# Substitutions in a nanobody against a TipAS domain protein

The target is a TipAS antibiotic-recognition domain-containing protein from unclassified Candidatus Epulonipiscium.

Target sequence: MSGYKAFNKMKSKILKQNEETFGSELRQKYGNDIVDNSNKKFEAMNENEYERMENLLQDINNSLKEGFMAKDPAGSSAQKACELHKDLLVMTWPENTYSKQSQLALVEGFLQDERFIAYYDKIAEGCTKFFVEAMRVYCK

Starting nanobody, numbered sequentially: QVQLQESGGGLVQAGGSLRLSCAASGSIGFFLMLTWYRQAPGKQREWVATMFMDGDIAYASSVEGRFTLSRDNAKNTVYLQMNSLKPEDTAVYYCNLLMGFVDYWGQGTQVTVSS

Computed backbone of the complex, before any changes:
């Protein structure tokens, strides 16, 4: 079995076992559409697509840092971080499901998730809240 | 079968140490975040520590300085070294992997710290 074939078989097994074990909790936390679509996107994603996702995440963080240092959630750097984040969601969510309303809901949810607070506040203390503020401007 | 498997739990005296392992049957190089949570009886699940995709690590304030995350790429395993353990650290410890904005959970390993 080729490495690509073995890799995809493993991903399918992980998705099935995770759905059986945690499916209802994940669907309550994220909603059915996001869970179903994330499972489909994960199953389809190759190594090049993962690299693109990593680069996009880094670009978001760099723009967010610049915006935070300028202390301007409406400024060009902060708004660019929000636009890059939209690009991430469009890349990873199904066609025609992206909306500014869903993007804002996701980012506001980061304030309730210690992993994302730790992730963005590692850029600078308070950066998670700053990102939410910037996203509220972006999604007006 | 669960893709993530925790091990290394057990009974230890206060002040002691344990090392928990989280082994994945597949590649963990595609995760956005790898996290340890813990849950004591009757309590909500508590965040302990997260390793991010770039290798940076964040700890909950209750464990910072006592717990250390590390990764062994050759074994595809992440470790939680727990030092200076306290009775308050008693819990089931869960490994969690965030991939594509969906959480994947292990089955948990019991840690019991006696006074």
């Amino acid at each position: 079995m080729s490495g690509y074939k073995a890799f995809n078989k493993m991903k399918s097994k992980i998705l099935k076992q995770n759905e059986e074990t945690f499916g209802s909790e994940l669907r309550q936390k994220y909603g059915n559409d996001i869970v179903d679509n994330s499972n489909k996107k994960f199953e389809a994603m190759n190594e090049n697509e993962y690299e693109r996702m990593e680069n996009l995440l880094q670009d978001i963080n760099n723009s967010l840092k610049e915006g935070f240092m300028a202390k301007d959630p409406a400024g060009s750097s902060a708004q660019k971080a929000c636009e890059l984040h939209k690009d991430l969601l469009v890349m990873t969510w199904p066609e025609n499901t992206y909306s500014k309303q869903s993007q804002l809901a996701l980012v506001e949810g980061f304030l309730q998730d210690e992993r994302f607070i730790a992730y963005y506040d590692k850029i600078a203390e308070g950066c998670t809240k700053f990102f939410v503020e910037a996203m509220r401007v972006y999604c007006k | 079968q669960v893709q993530l498997q925790e091990s290394g739990g057990g009974l230890v005296q206060a002040g002691g140490s344990l090392r928990l392992s989280c082994a994945a049957s597949g590649s963990i190089g595609f995760f956005l975040m790898l996290t340890w949570y813990r849950q004591a009886p009757g309590k909500q699940r508590e965040w302990v520590a997260t390793m991010f995709m770039d290798g940076d690590i964040a700890y909950a304030s209750s464990v910072e300085g006592r717990f250390t995350l590390s990764r062994d790429n050759a074994k595809n395993t992440v470790y939680l070294q727990m030092n200076s353990l306290k009775p308050e650290d008693t819990a089931v410890y869960y490994c969690n992997l965030l991939m594509g904005f969906v959480d994947y959970w292990g089955q948990g390993t019991q840690v019991t710290v006696s006074s």

All structures and outcomes here are computed predictions, and none has been confirmed by experiment.

## Trial 1: L to M at position 32, D to L at 54

The binder's L32, in CDR1, rests on target M53, while D54 in CDR2 has no steady partner. With both substitutions, predicted affinity increases, making this the parent sequence. In a shifted pose, M32 meets target F42 and L54 lies against target E54, L57 and Q58. Replacing an acid near E54 with a nonpolar group plausibly helps, though either substitution could be responsible.

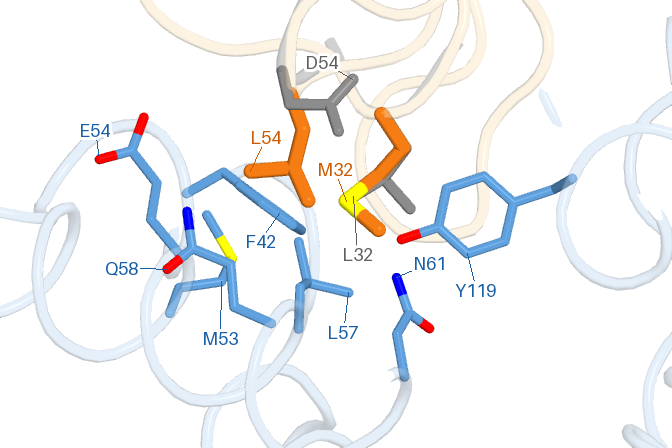
Substitutions at 32 and 54 (old side chains gray, new orange) near target F42, E54 and L57 (blue). Throughout, dashed lines are the polar contacts of just the one model drawn; the text counts only contacts that most of the models share.

## Trial 2: D to M at position 56, F to H at 101

D56 in CDR2 touches target K122, and F101 in CDR3 touches target S38 and W93. The pair is computed to be strongly unfavorable. M56 adds target Y119 and H101 hydrogen-bonds to W93, but polar histidine may be a poor replacement for a hydrophobic ring.

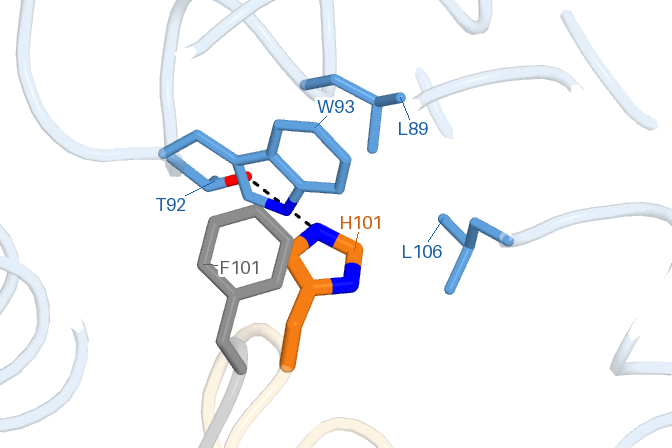
F to H at position 101, near target T92 and W93.

## Trial 3: M to R at position 99, V to A at 102

In CDR3, M99 grazes target N39 and F42, and V102 leans on N39. Predicted affinity increases, and both substitutions are kept.

As the pose adjusts, R99 forms a salt bridge with target E43, hydrogen-bonds to N39, lies against F42 and bonds to S38 through its own backbone. A102 still touches N39. Arginine's long stem and charged tip seem to suit this mixed patch, although its effect is not isolated.

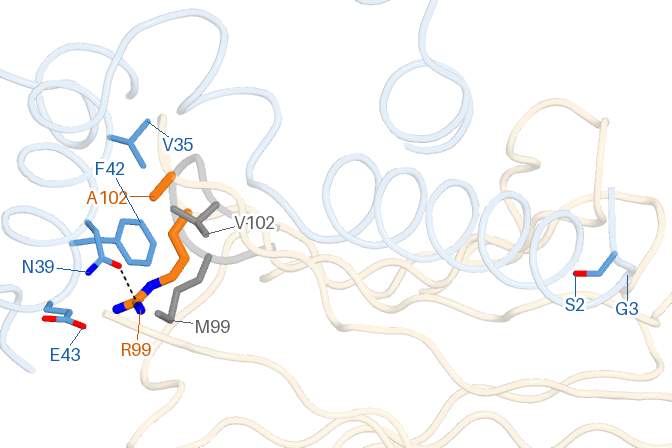
M to R at position 99 and V to A at 102, near target N39, F42 and E43.

## Trial 4: D to G at position 56, F to D at 101

D56 now only brushes target K122, whereas F101 nestles among target Y30, I34, W93 and P94. Predicted affinity decreases sharply. G56 stays marginal and D101 hardly reaches the target, suggesting that a short acid cannot fill this largely nonpolar pocket.

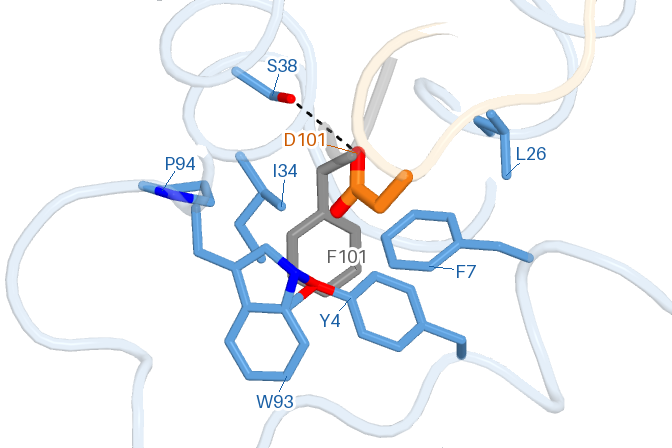
F to D at position 101, near target I34, W93 and P94.

## Trial 5: L to P at position 54, F to L at 101

L54 covers target E54, L57 and Q58, and F101 occupies the pocket by target W93. The result is computed to be unfavorable. P54 merely skims E54, while L101 keeps W93 but trades Y30, I34 and P94 for L26 and V35. Shape probably matters as well as hydrophobicity.

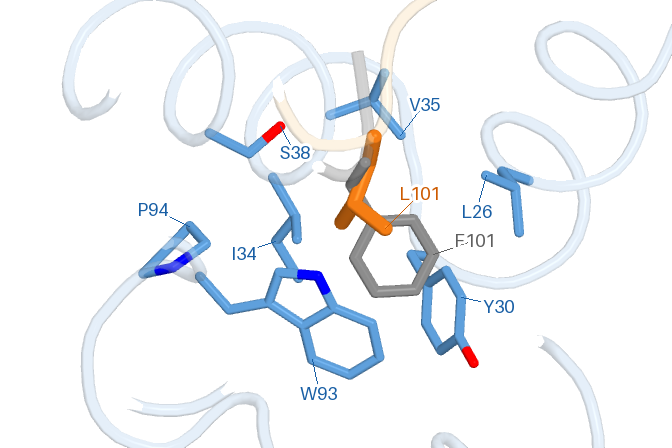
F to L at position 101, near target L26, V35 and W93.

## Trial 6: F to W at position 52, R to E at 99

F52 in CDR2 contacts target R115 and Y119, and R99 pairs with target E43. A large decrease in predicted affinity follows. W52 sits on target A118 and Y119, but E99 has no lasting contact. Repulsion from E43 is a likely contributor.

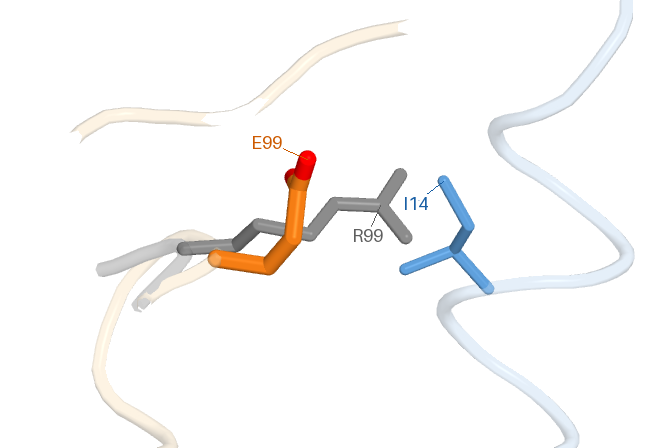
R to E at position 99, with target I14.

## Trial 7: L to I at position 98, R to S at 99

L98 in CDR3 lightly touches target R115 and F116, while R99 engages target S38, N39, F42 and E43. This combination is computed to be highly unfavorable. I98 remains peripheral and S99 only grazes F42, presumably too short to reproduce arginine's network.

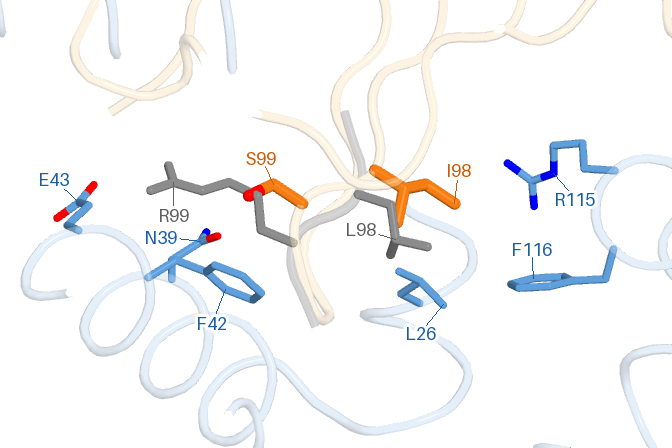
L to I at position 98 and R to S at 99, near target F42, E43 and R115.

## Trial 8: D to L at position 56, Y to R at 104

D56 skims target K122, and Y104 in CDR3 hydrogen-bonds to target N39. Predicted affinity decreases steeply. Yet L56 gains target L57 and Y119, and R104 forms a salt bridge with target E25. The cost may lie in leaving N39 and in a pose shift that takes R99 off target F42.

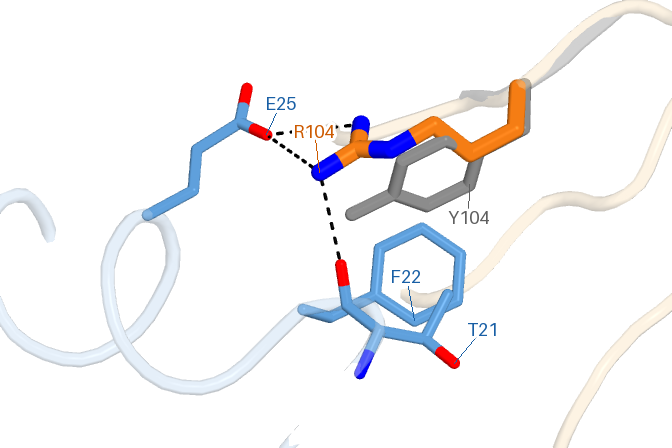
Y to R at position 104, near target T21, F22 and E25.

## Trial 9: L to I at position 98, G to N at 100

Both CDR3 residues make faint contacts, L98 with target R115 and F116, and G100 with target S38 and F42. The change is computed to be very unfavorable. N100 adds hydrogen bonds to S38 and the backbone of target T92, while I98 stays marginal. These contacts do not explain the loss; perhaps the loop needs glycine's flexibility.

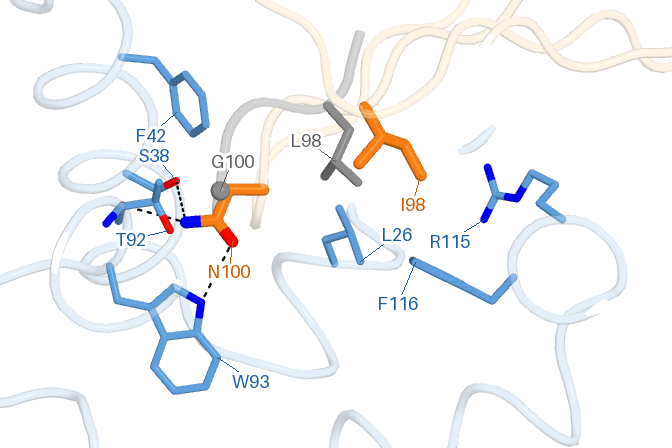
L to I at position 98 and G to N at 100, near target S38, T92 and R115.

## Trial 10: F to L at position 30, R to Y at 99

F30 in CDR1 lies against target F42 and Y50, and R99 bonds to target N39 and E43. Predicted affinity decreases greatly. L30 keeps Y50, and Y99 finds target F7, I14 and F42. That nonpolar contact apparently cannot replace the lost polar bonds.

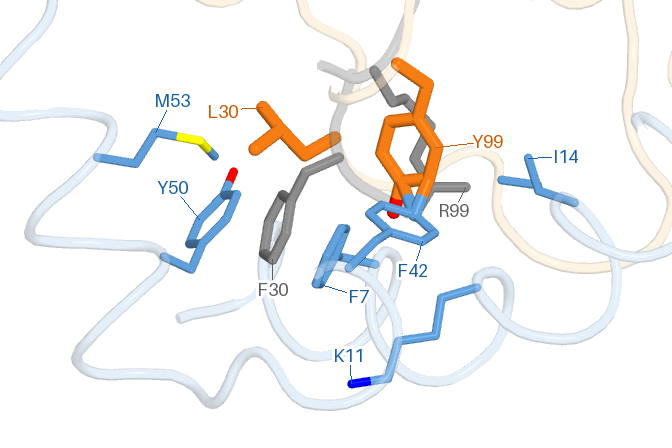
F to L at position 30 and R to Y at 99, near target F7, F42 and Y50.

## Trial 11: M to L at position 53, L to A at 54

The binder's M53 in CDR2 touches target Y50, M53 and L57, and L54 touches target E54, L57 and Q58. Here predicted affinity decreases. L53 keeps its partners and adds E54, whereas A54 barely reaches the helix, making the shortened side chain the likelier cause.

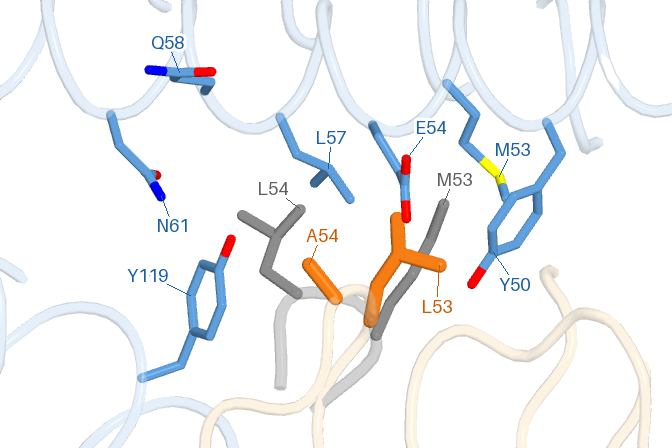
M to L at position 53 and L to A at 54, near target E54, L57 and Q58.

## Trial 12: R to W at position 99, D to R at 103

R99 holds its salt bridge with target E43, and D103 in CDR3 brushes target L26. The substitutions are computed to be strongly unfavorable. W99 spreads across a patch including target F42, M45 and M53 without that bridge, and R103 approaches the positive target R115. Both charge changes could hurt.

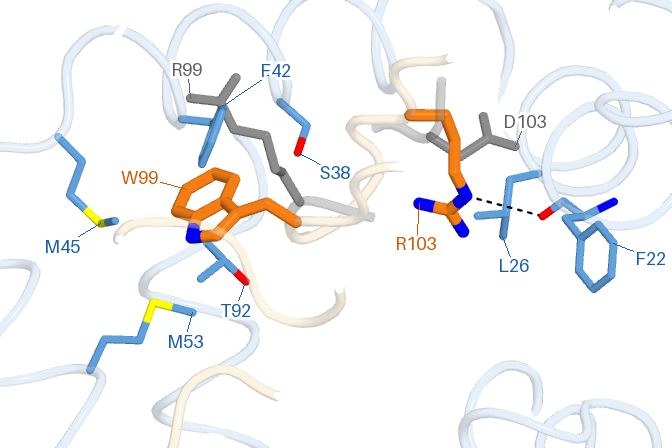
R to W at position 99 and D to R at 103, near target L26, F42 and M45.

## Trial 13: T to N at position 35, F to T at 101

T35 in CDR1 touches target R115, and F101 fills its pocket. Predicted affinity decreases markedly. N35 retains R115, and T101 keeps target W93 and the backbone bond to S38 but loses Y30, I34 and P94. The missing ring again looks costly.

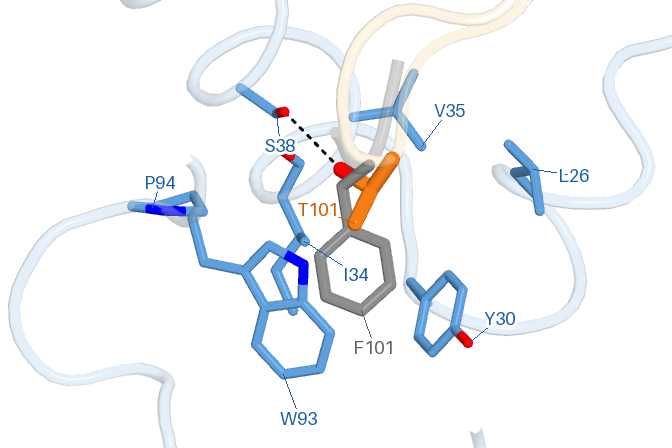
F to T at position 101, near target Y30, I34 and W93.

## Trial 14: N to Y at position 96, R to S at 99

N96 in CDR3 hydrogen-bonds to target R115, and R99 bonds to target N39 and E43. This pair is computed to be unfavorable. Y96 only grazes target E25 and R115, and S99 keeps just F42. Lost polar bonds probably account for the decline.

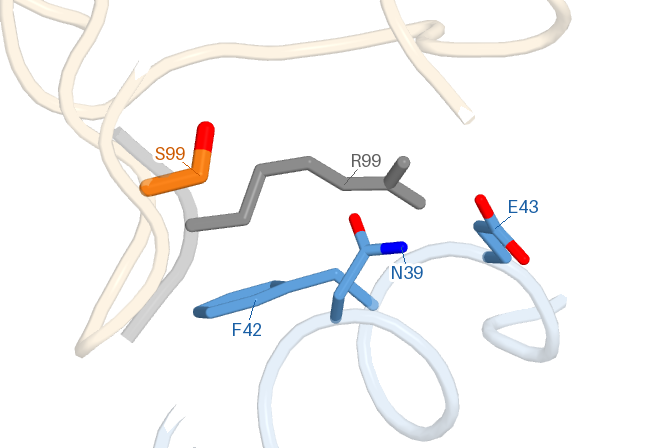
R to S at position 99, near target N39, F42 and E43.

## Trial 15: F to W at position 52, G to R at 100

F52 rests on target R115 and Y119, while G100 sits loosely by target S38 and F42. Predicted affinity decreases by a wide margin. W52 exchanges R115 for A118, and R100 hydrogen-bonds to target N39. The added bulk may displace the binder, since its M32 and R99 both leave F42.

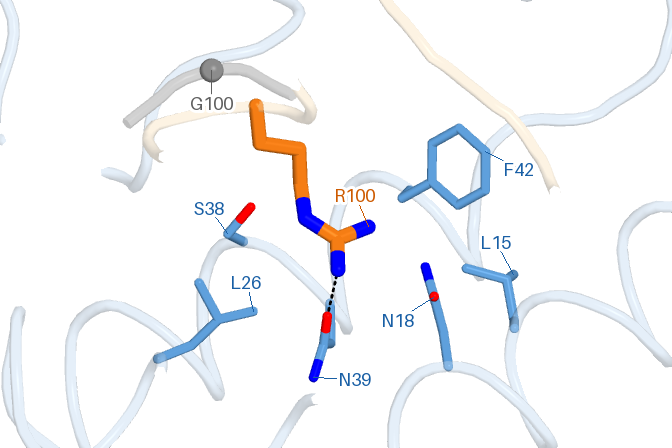
G to R at position 100, near target S38, N39 and F42.

## Trial 16: F to R at position 30, M to L at 53

F30 contacts target F42 and Y50, and binder M53 contacts target Y50, M53 and L57. Predicted affinity is essentially unchanged, so the parent sequence stays. Both replacements preserve those contacts, which may explain the tolerance. R30 adds a salt bridge with target E47, without a net gain for the pair.

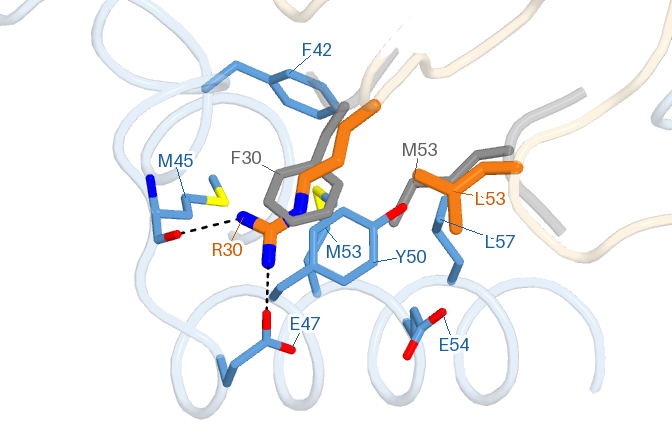
F to R at position 30 and M to L at 53, near target F42, E47 and Y50.

## Trial 17: A to V at position 58, L to E at 98

A58 in CDR2 scarcely reaches target A118, and L98 makes little contact with target R115 and F116. The pair is computed to be favorable and joins the parent sequence. V58 settles against A118, and E98 forms a salt bridge with R115. A filled gap and a complementary charge could each contribute.

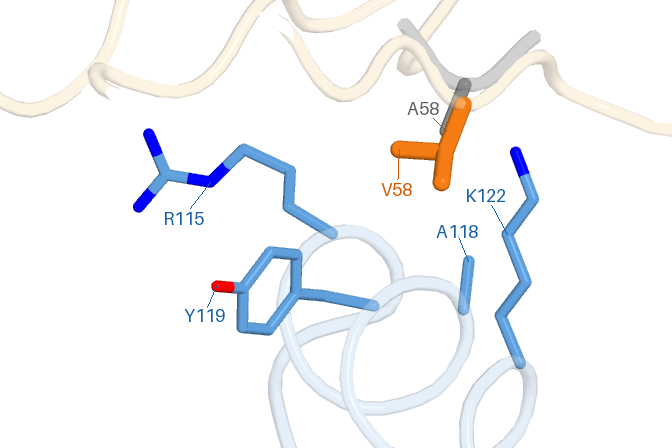
A to V at position 58, near target R115 and A118.

## Trial 18: L to W at position 54, D to S at 103

L54 touches target E54 and L57, and D103 now hydrogen-bonds to target S24 and the backbone of E25 and L26. Predicted affinity decreases sharply. W54 bonds to target Y119, but S103 loses the hydrogen bonds, and framework R45 loses its salt bridge with E25. Aspartate may have been capping the start of that target helix.

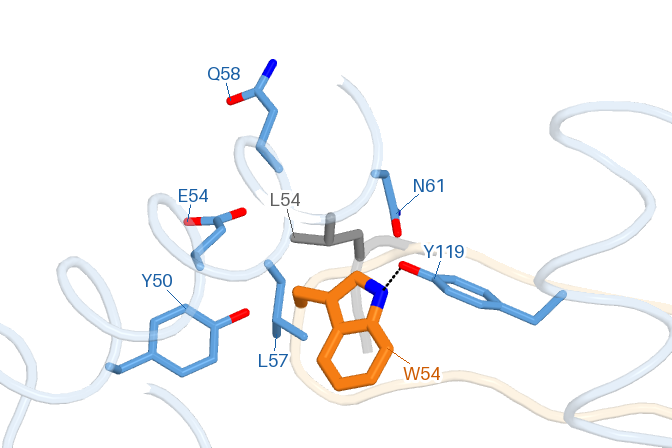
L to W at position 54, near target L57 and Y119.

## The resulting design

The best design carries the substitutions from trials 1, 3 and 17. Its interface is confidently modelled, and its predicted affinity is far above that of the start.

Final sequence: QVQLQESGGGLVQAGGSLRLSCAASGSIGFFMMLTWYRQAPGKQREWVATMFMLGDIVYASSVEGRFTLSRDNAKNTVYLQMNSLKPEDTAVYYCNLERGFADYWGQGTQVTVSS

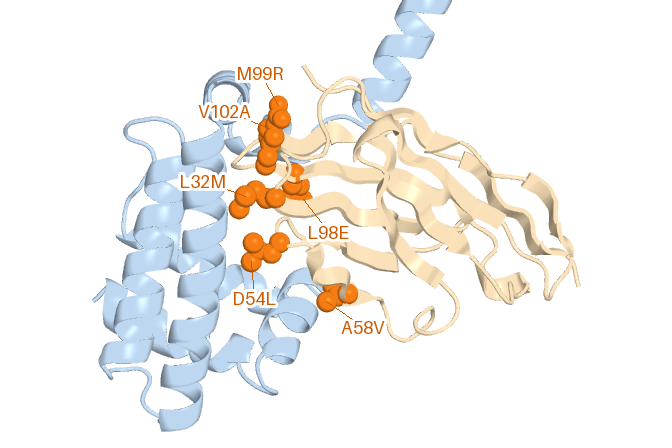
The final complex, with the target pale blue, the binder pale orange and substituted side chains as orange spheres.

## What this target wants from a binder

The predictions favor complementary charges: arginine at binder position 99 for target E43, glutamate at 98 for target R115, and framework R45 for target E25. Aspartate at 103 adds hydrogen bonds around target S24.

They also favor phenylalanine at 101 in the pocket by target W93, leucine at 54 against target L57, methionine at 32 on target F42 and valine at 58 on target A118. Binder M33, W47 and F52 surround target R115, while positions 30 and 53 appear more tolerant.

Because substitutions came in pairs, these individual preferences are inferences. The predictions argue against replacing R99, putting smaller or polar residues at 101, shortening L54 or enlarging G100, and against gaining new contacts at the expense of those on target N39, F42 and E43.